# Substitutions in a nanobody designed against an mRNA interferase

Target, an mRNA interferase from Hyphomicrobiales: MTTTTPAEKRFEPGEVYWVDLDPVVGSEQGGRRPVLILSDESLHRISGRILVCPITSNRQFWPTKVIIPPGCVVSGALLTDQARMLDRARARRYIGRLPDDLTVRVKHRIAAYMGIAPTLEPEAP

Starting nanobody, numbered sequentially along the chain: EVQLLESGGGEVQPGGSLRLSCAASGFTLSSHTMSWYRQAPGKQREWVSTIIPIGSTAYAESVKGRFTISRDNAKNTLYLQMSSLRAEDTAVYYCAANIDDPSTFEERIYWGQGTLVTVKP

Structure prediction before any mutation:
């Protein structure tokens, strides 16, 4: 079960955080990236981890991207093929919340990758 | 220095088979979404198939049941097994990778130079 030194932040699906990713070889500011939280409290409490979908500023077409609509707290695209578990401590700063329907779309895309939903089809160029 | 090097193209009769390879260097292939695209003469480049890091695959309707995307993580190599080839499969086939650049918060799509597949009429 998770434990903490400061009051533990509760994460909700649909929230966006800046997170620290694993560093790359060499000197850099680190692999910092905004991420969309996909998982709920039950996973967080059991594992001490969060399931996240990274966000890129690059909207160039690619089959697994979900474009973030204008007017959201971040702009760019969700990299649905790069969802991963992170230690909750890597979530550094809350940015805001994306629309609930967008979070549901991301989850459906990920479910399709596992064969639970219709075949993945990229948007035509 | 990301590089993608396709090979395995050639001439084949209708109904024949070919296996294309894409040797990747400069990144770990299994950690990124990889795709095959093709471009027939006078046409736009079109998506053929994708494999994502967890191993799930997707195919364009025109190739379903005939083409299989796979990878060998130890060799850092992507494959496209093509069977039941048709004249309309004639194209230059490209390997593509979407690779994250953490220093810019952006990712890039890298393309190989392509390998020609010709299915004789």
């Amino acid at each position: 079960m998770t434990t903490t030194t400061p009051a533990e932040k509760r994460f909700e699906p649909g929230e966006v955080y800046w997170v620290d990713l694993d560093p790359v070889v060499g000197s850099e500011q680190g692999g910092r990236r905004p991420v969309l939280i996909l998982s709920d409290e039950s996973l967080h409490r059991i594992s001490g981890r969060i399931l996240v979908c990274p966000i890129t500023s690059n909207r160039q077409f690619w089959p697994t991207k979900v474009i973030i609509p204008p007017g959201c707290v971040v702009s760019g695209a969700l990299l649905t093929d790069q969802a991963r578990m992170l230690d909750r401590a890597r979530a550094r700063r809350y940015i805001g919340r994306l629309p609930d329907d967008l979070t549901v779309r991301v989850k459906h895309r990920i479910a399709a990758y596992m064969g639970i939903a219709p075949t993945l089809e990229p948007e035509a160029p | 220095e990301v590089q993608l090097l396709e090979s395995g193209g050639g001439e084949v009769q209708p109904g024949g088979s070919l296996r294309l390879s894409c040797a990747a260097s400069g990144f770990t292939l299994s950690s990124h979404t990889m795709s095959w695209y093709r471009q027939a003469p006078g046409k736009q480049r079109e998506w053929v198939s994708t494999i994502i890091p967890i191993g799930s695959t997707a195919y364009a309707e025109s190739v379903k049941g005939r083409f299989t995307i796979s990878r060998d993580n130890a060799k850092n190599t992507l494959y496209l097994q093509m069977s039941s080839l048709r004249a309309e499969d004639t194209a230059v086939y490209y390997c593509a990778a979407n690779i994250d650049d953490p220093s810019t918060f952006e990712e890039r799509i890298y393309w190989g130079q392509g390998t020609l597949v010709t299915v004789k009429p």

All structures and effects on binding below were computational predictions, plausible but not measured.

## The CDR loops

In variant 1, T33->S/P102->I/I109->L made for a worse predicted binder than the starting design, which was the first baseline. The substitutions removed a methyl group in CDR1 and, in CDR3, replaced a rigid proline and moved a side-chain branch. Neither design could be placed reliably on the target, so contacts offered no explanation. The baseline was kept.

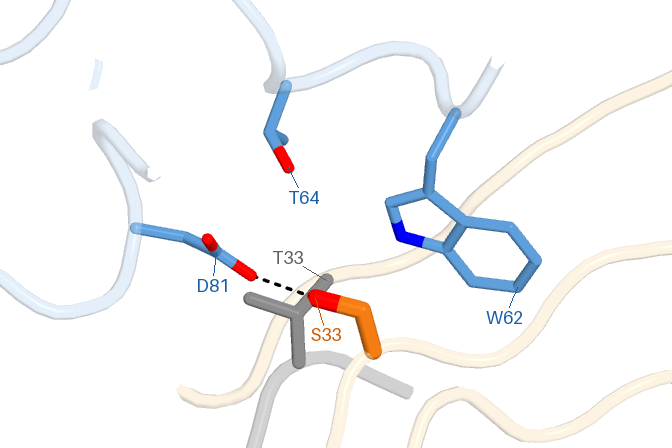
Binder substitution T33->S (old side chain gray, new orange), with target W62, T64 and D81 in blue. In every panel, a dashed line is a polar contact in that particular model; the text goes by what most predictions agree on, which may be fewer bonds.

Variant 2, E107->S, was a predicted regression from the baseline. A small, neutral side chain replaced an acidic one in CDR3, but the binding mode stayed uncertain and the loss could not be traced to a contact. E107 was retained.

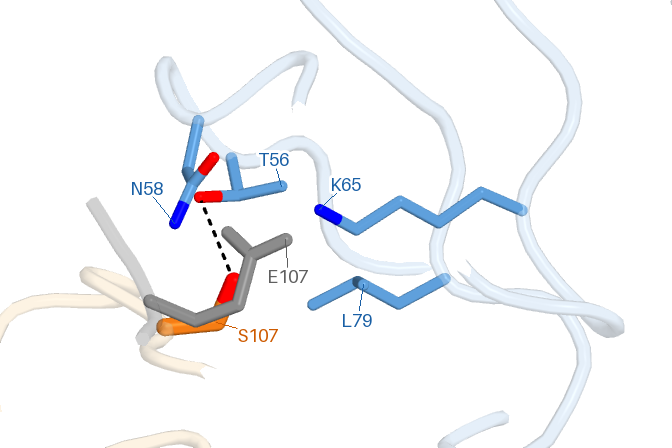
Binder substitution E107->S, with target T56, N58, K65 and L79.

In variant 3, P53->H/E107->H was predicted to hinder binding. Histidines replaced a CDR2 proline and the same CDR3 glutamate, again without a dependable model of the complex. Their effects could not be separated, and neither was kept.

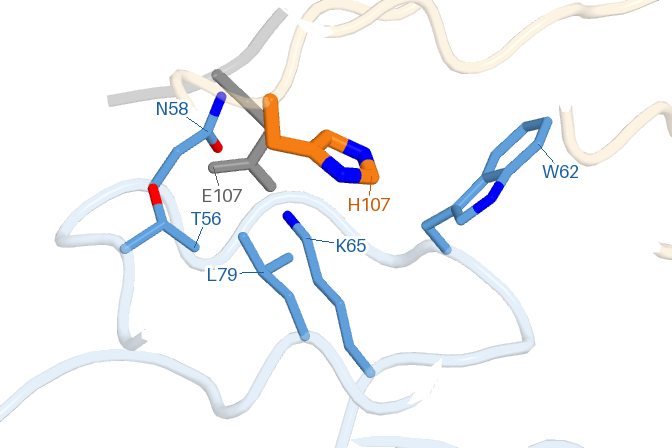
Binder substitution E107->H, with target T56, N58, W62, K65 and L79.

Variant 4, carrying N98->S, far outperformed the baseline in predicted binding. The nanobody now took a defined position, with S98 of CDR3 resting against W62 in a target loop. The smaller side chain may have helped CDR3 settle in this sequence background, although there was no reliable earlier structure for comparison. This variant became the baseline.

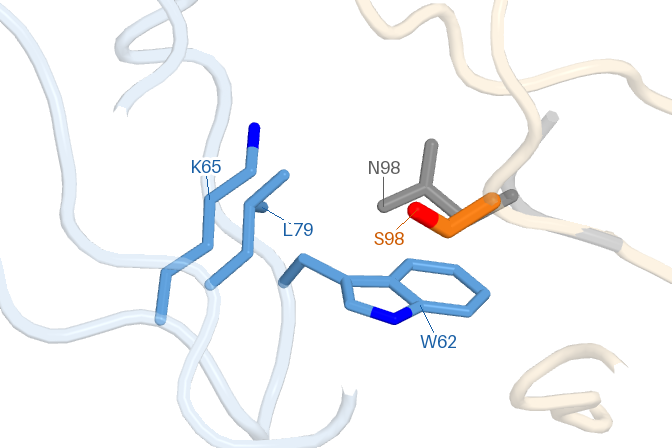
Binder substitution N98->S, with target W62, K65 and L79.

## The target surface around W62 and K65

Under T33->K/T57->F/A97->H, in variant 5, predicted affinity fell sharply. In the baseline, binder T33 lay against target W62 and hydrogen-bonded to target D81. Binder A97 in CDR3 only grazed that tryptophan, and T57 in CDR2 made no consistent contact. The variant lost its defined placement, perhaps because lysine and histidine crowded the tryptophan, though no substitution was tested alone. All were discarded.

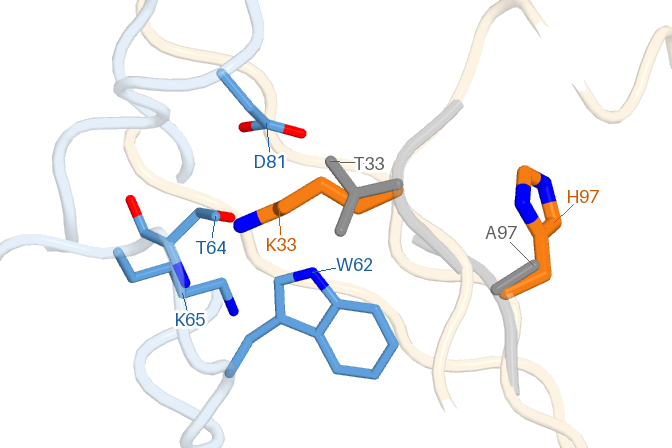
Binder substitutions T33->K/A97->H overlaid on the earlier pose, with target W62, T64, K65 and D81.

Taken on its own in variant 6, E107->K appeared to disfavor modelled binding strongly. The binder's glutamate had formed a salt bridge with target K65, hydrogen-bonded to target N58, and packed against target T56 and L79. With lysine, no reliable complex emerged. Reversing the charge probably turned attraction to K65 into repulsion, and the baseline stood.

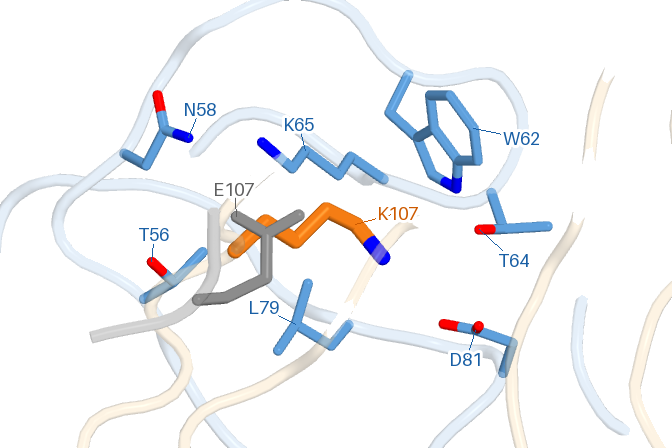
Binder substitution E107->K overlaid on the earlier pose, with target residues including T56, N58, K65 and L79.

In variant 7, T33->S/E107->D made for an essentially unchanged binder in the predictions. Binder S33 hydrogen-bonded to target W62 and D81, and binder I52 gained contact with D81. Binder D107 no longer reached target L79, but it kept the K65 salt bridge and a backbone hydrogen bond with N58, and added hydrogen bonding to T56. Preserving the hydroxyl and the negative charge plausibly explained the even result. The pair was not adopted.

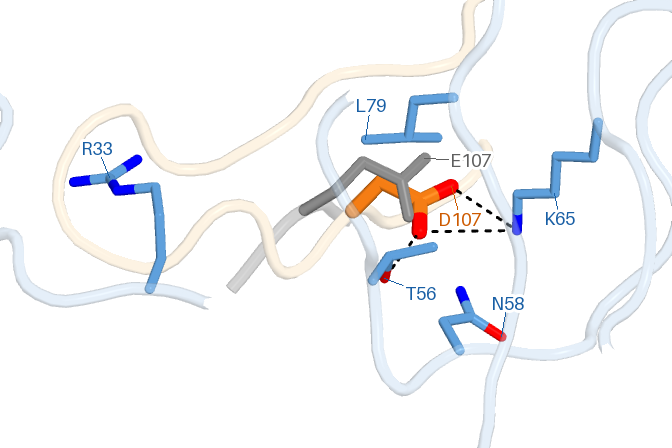
Binder substitution E107->D, with target R33, T56, N58, K65 and L79.

## CDR3 along the target's strands and loops

Variant 8, F105->W/E107->D, was a predicted improvement on the baseline. In CDR3, F105 had touched only target G31. The nanobody shifted, and W105 lay against target V19, L21, R33, V35, P54, R84 and L86, mostly strand residues. Binder D107 kept the salt bridge to target K65. Binder E106 took over from D100 as the salt-bridge partner of target R33 and also hydrogen-bonded to target T56.

The larger indole ring probably suited this patch of aliphatic side chains and arginine stems, although its effect was not isolated from that of the aspartate. Both substitutions entered the baseline.

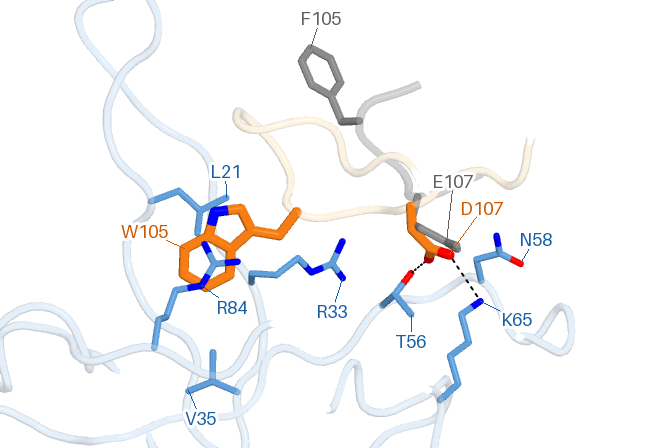
Binder substitutions F105->W/E107->D, with the old binder overlaid on the new pose beside target L21, R33, V35, T56, N58, K65 and R84.

In variant 9, I109->V was predicted to hinder binding severely. Like isoleucine, valine at this CDR3 position touched target Q60 and W62, while binder framework residue W47 lost contact with target P63. These modest differences did not account for so large a decline. I109 was retained.

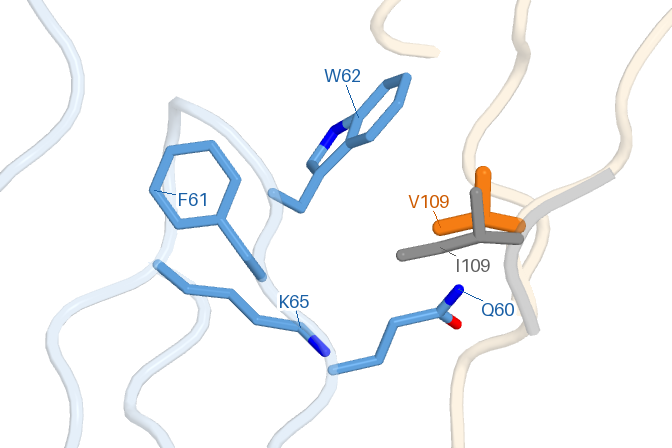
Binder substitution I109->V, with target Q60, F61, W62 and K65.

## CDR2 and the neighboring loops

Variant 10, carrying T33->S/A58->L/S98->N, outperformed the baseline in computed binding. In CDR2, A58 had made no lasting contact, whereas the longer leucine reached target T119. Binder S33 and N98 both stayed against target W62, and S33 kept the hydrogen bond to target D81. Elsewhere, binder I52 met target D81 and binder D100 regained its salt bridge with target R33. Less favorably, binder E61 approached the like-charged target E121, and binder W105 lost target V19, L21 and V35.

The added leucine packing may have contributed, but credit could not be assigned. The return of asparagine showed that serine at position 98 was not required in this background. All three substitutions were carried forward.

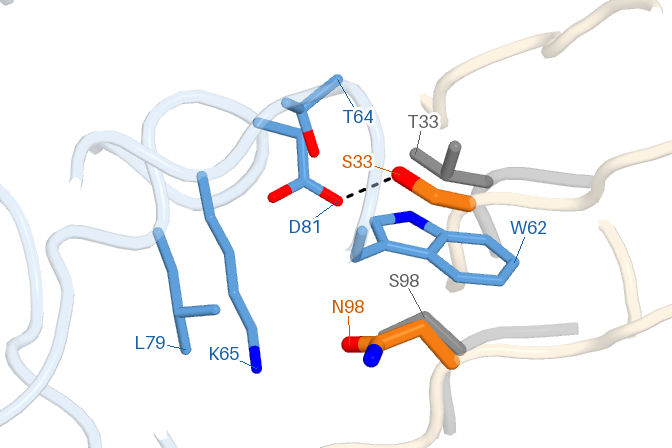
Binder substitutions T33->S/S98->N, with target W62, T64, K65, L79 and D81.

Under L58->W/D107->I, in variant 11, expected affinity dropped steeply. Binder L58 had rested on target T119, and binder D107 had engaged target T56, N58 and K65, but the variant had no well-defined binding mode. Isoleucine could supply neither a salt bridge nor side-chain hydrogen bonds, a likely cause given the earlier losses whenever this acid was removed. The bulky tryptophan may also have interfered. Neither was kept.

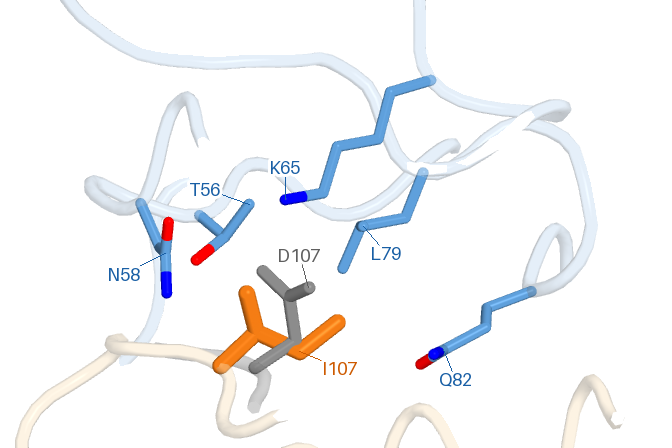
Binder substitution D107->I, with target T56, N58, K65, L79 and Q82.

## CDR3 on either side of W105

Taken on its own in variant 12, D100->V appeared to favor modelled binding. The binder's aspartate had paired with target R33 and touched target L79. Valine gave up the salt bridge and packed against both L79 and Q82 of the target. Binder T104 gained a backbone hydrogen bond with target R33, and binder W105 regained target V19 while leaving W18. Binder S33 switched its hydrogen bond from target D81 to W62, and binder T50 lost target P63.

A nonpolar side chain probably suited the neighboring leucine better than a carboxylate, which is costly to strip of water. This variant became the baseline.

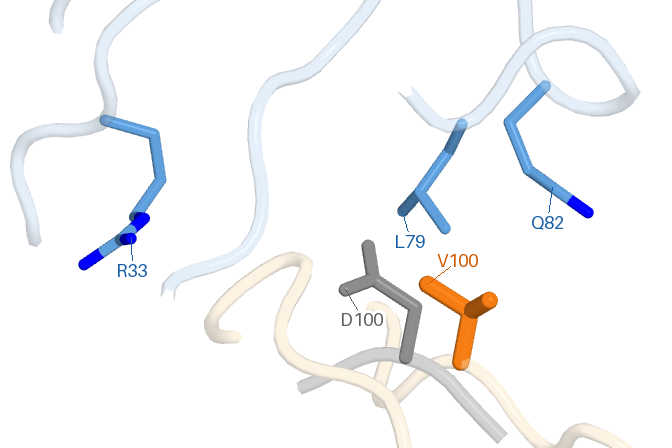
Binder substitution D100->V, with target R33, L79 and Q82.

In variant 13, S103->R made for a binder of about the same predicted strength. Serine and arginine each touched only V24 in a target loop, suggesting that the extra length and charge found no partner. S103 was retained.

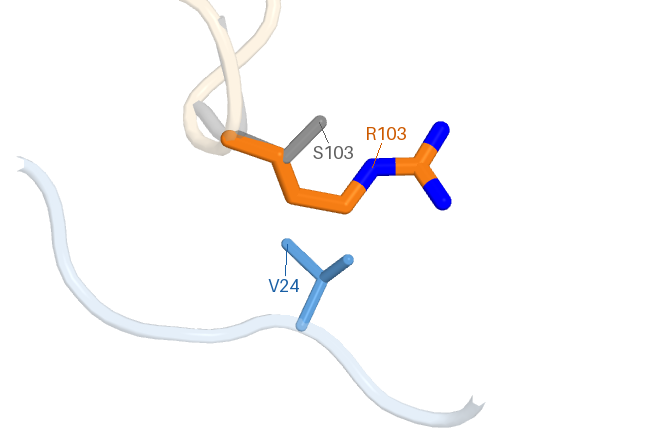
Binder substitution S103->R, with target V24.

Variant 14, I109->D, brought no appreciable predicted change from the baseline. Aspartate kept the contact with target W62 and lost that with Q60. The contacts did not explain why a charged residue was tolerated where the more similar valine, in an earlier background, was not. The baseline was kept.

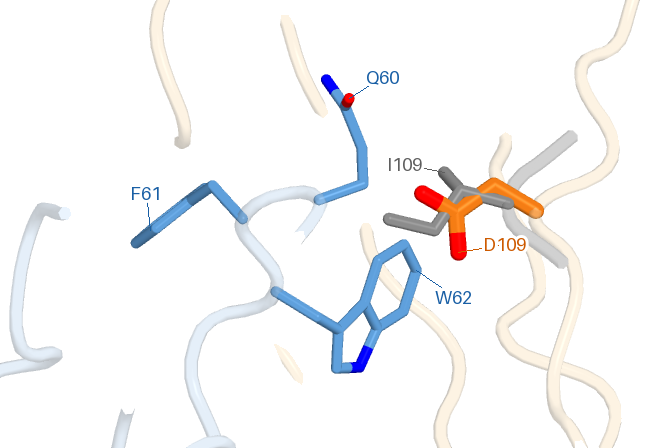
Binder substitution I109->D, with target Q60, F61 and W62.

## CDR1 beside target W62

In variant 15, S33->Y/S35->T was predicted to hinder binding greatly. Both binder serines had lain against target W62, with S33 also hydrogen-bonding to it. Y33 instead contacted target T64 and Y113, while T35 touched target W62 and P63. In the binder's CDR2, I52 lost target D81, and S56 and L58 lost their packing on target Y113. The added bulk may have pushed CDR2 away, though the substitutions were not separated. Neither was adopted.

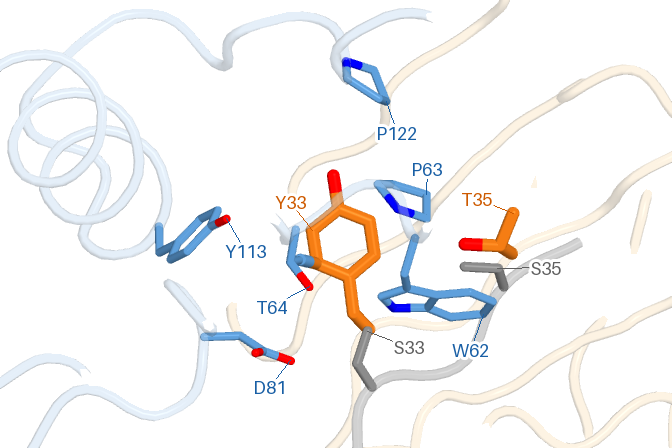
Binder substitutions S33->Y/S35->T, with target W62, P63, T64, D81, Y113 and P122.

## The whole interface

Variant 12 ranked best overall, with far better predicted binding than the start and a confidently modelled interface. It differed from the start by T33->S/A58->L/D100->V/F105->W/E107->D.

Final sequence: EVQLLESGGGEVQPGGSLRLSCAASGFTLSSHSMSWYRQAPGKQREWVSTIIPIGSTLYAESVKGRFTISRDNAKNTLYLQMSSLRAEDTAVYYCAANIVDPSTWEDRIYWGQGTLVTVKP

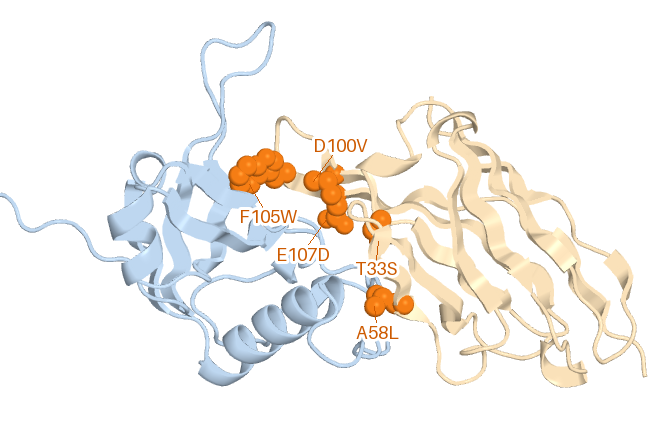
The final complex, with the target pale blue, the binder pale orange and side chains that differ from the start as orange spheres.

The predictions favored a binder whose CDR3 combined nonpolar packing with acidic anchors. Tryptophan at 105 covered the target patch around V19, V35 and L86, and valine at 100 met target L79. An acid at 107 paired with target K65, while binder E106 paired with target R33. Around target W62, the favored designs had serine or threonine at 33 and compact residues at 35, 97 and 98. In CDR2, leucine at 58 extended the interface along target Y113 and T119.

The predictions argued against a neutral or positive residue at binder position 107 and against valine at 109. They also disfavored bulky side chains at 33, although that evidence came only from combined substitutions.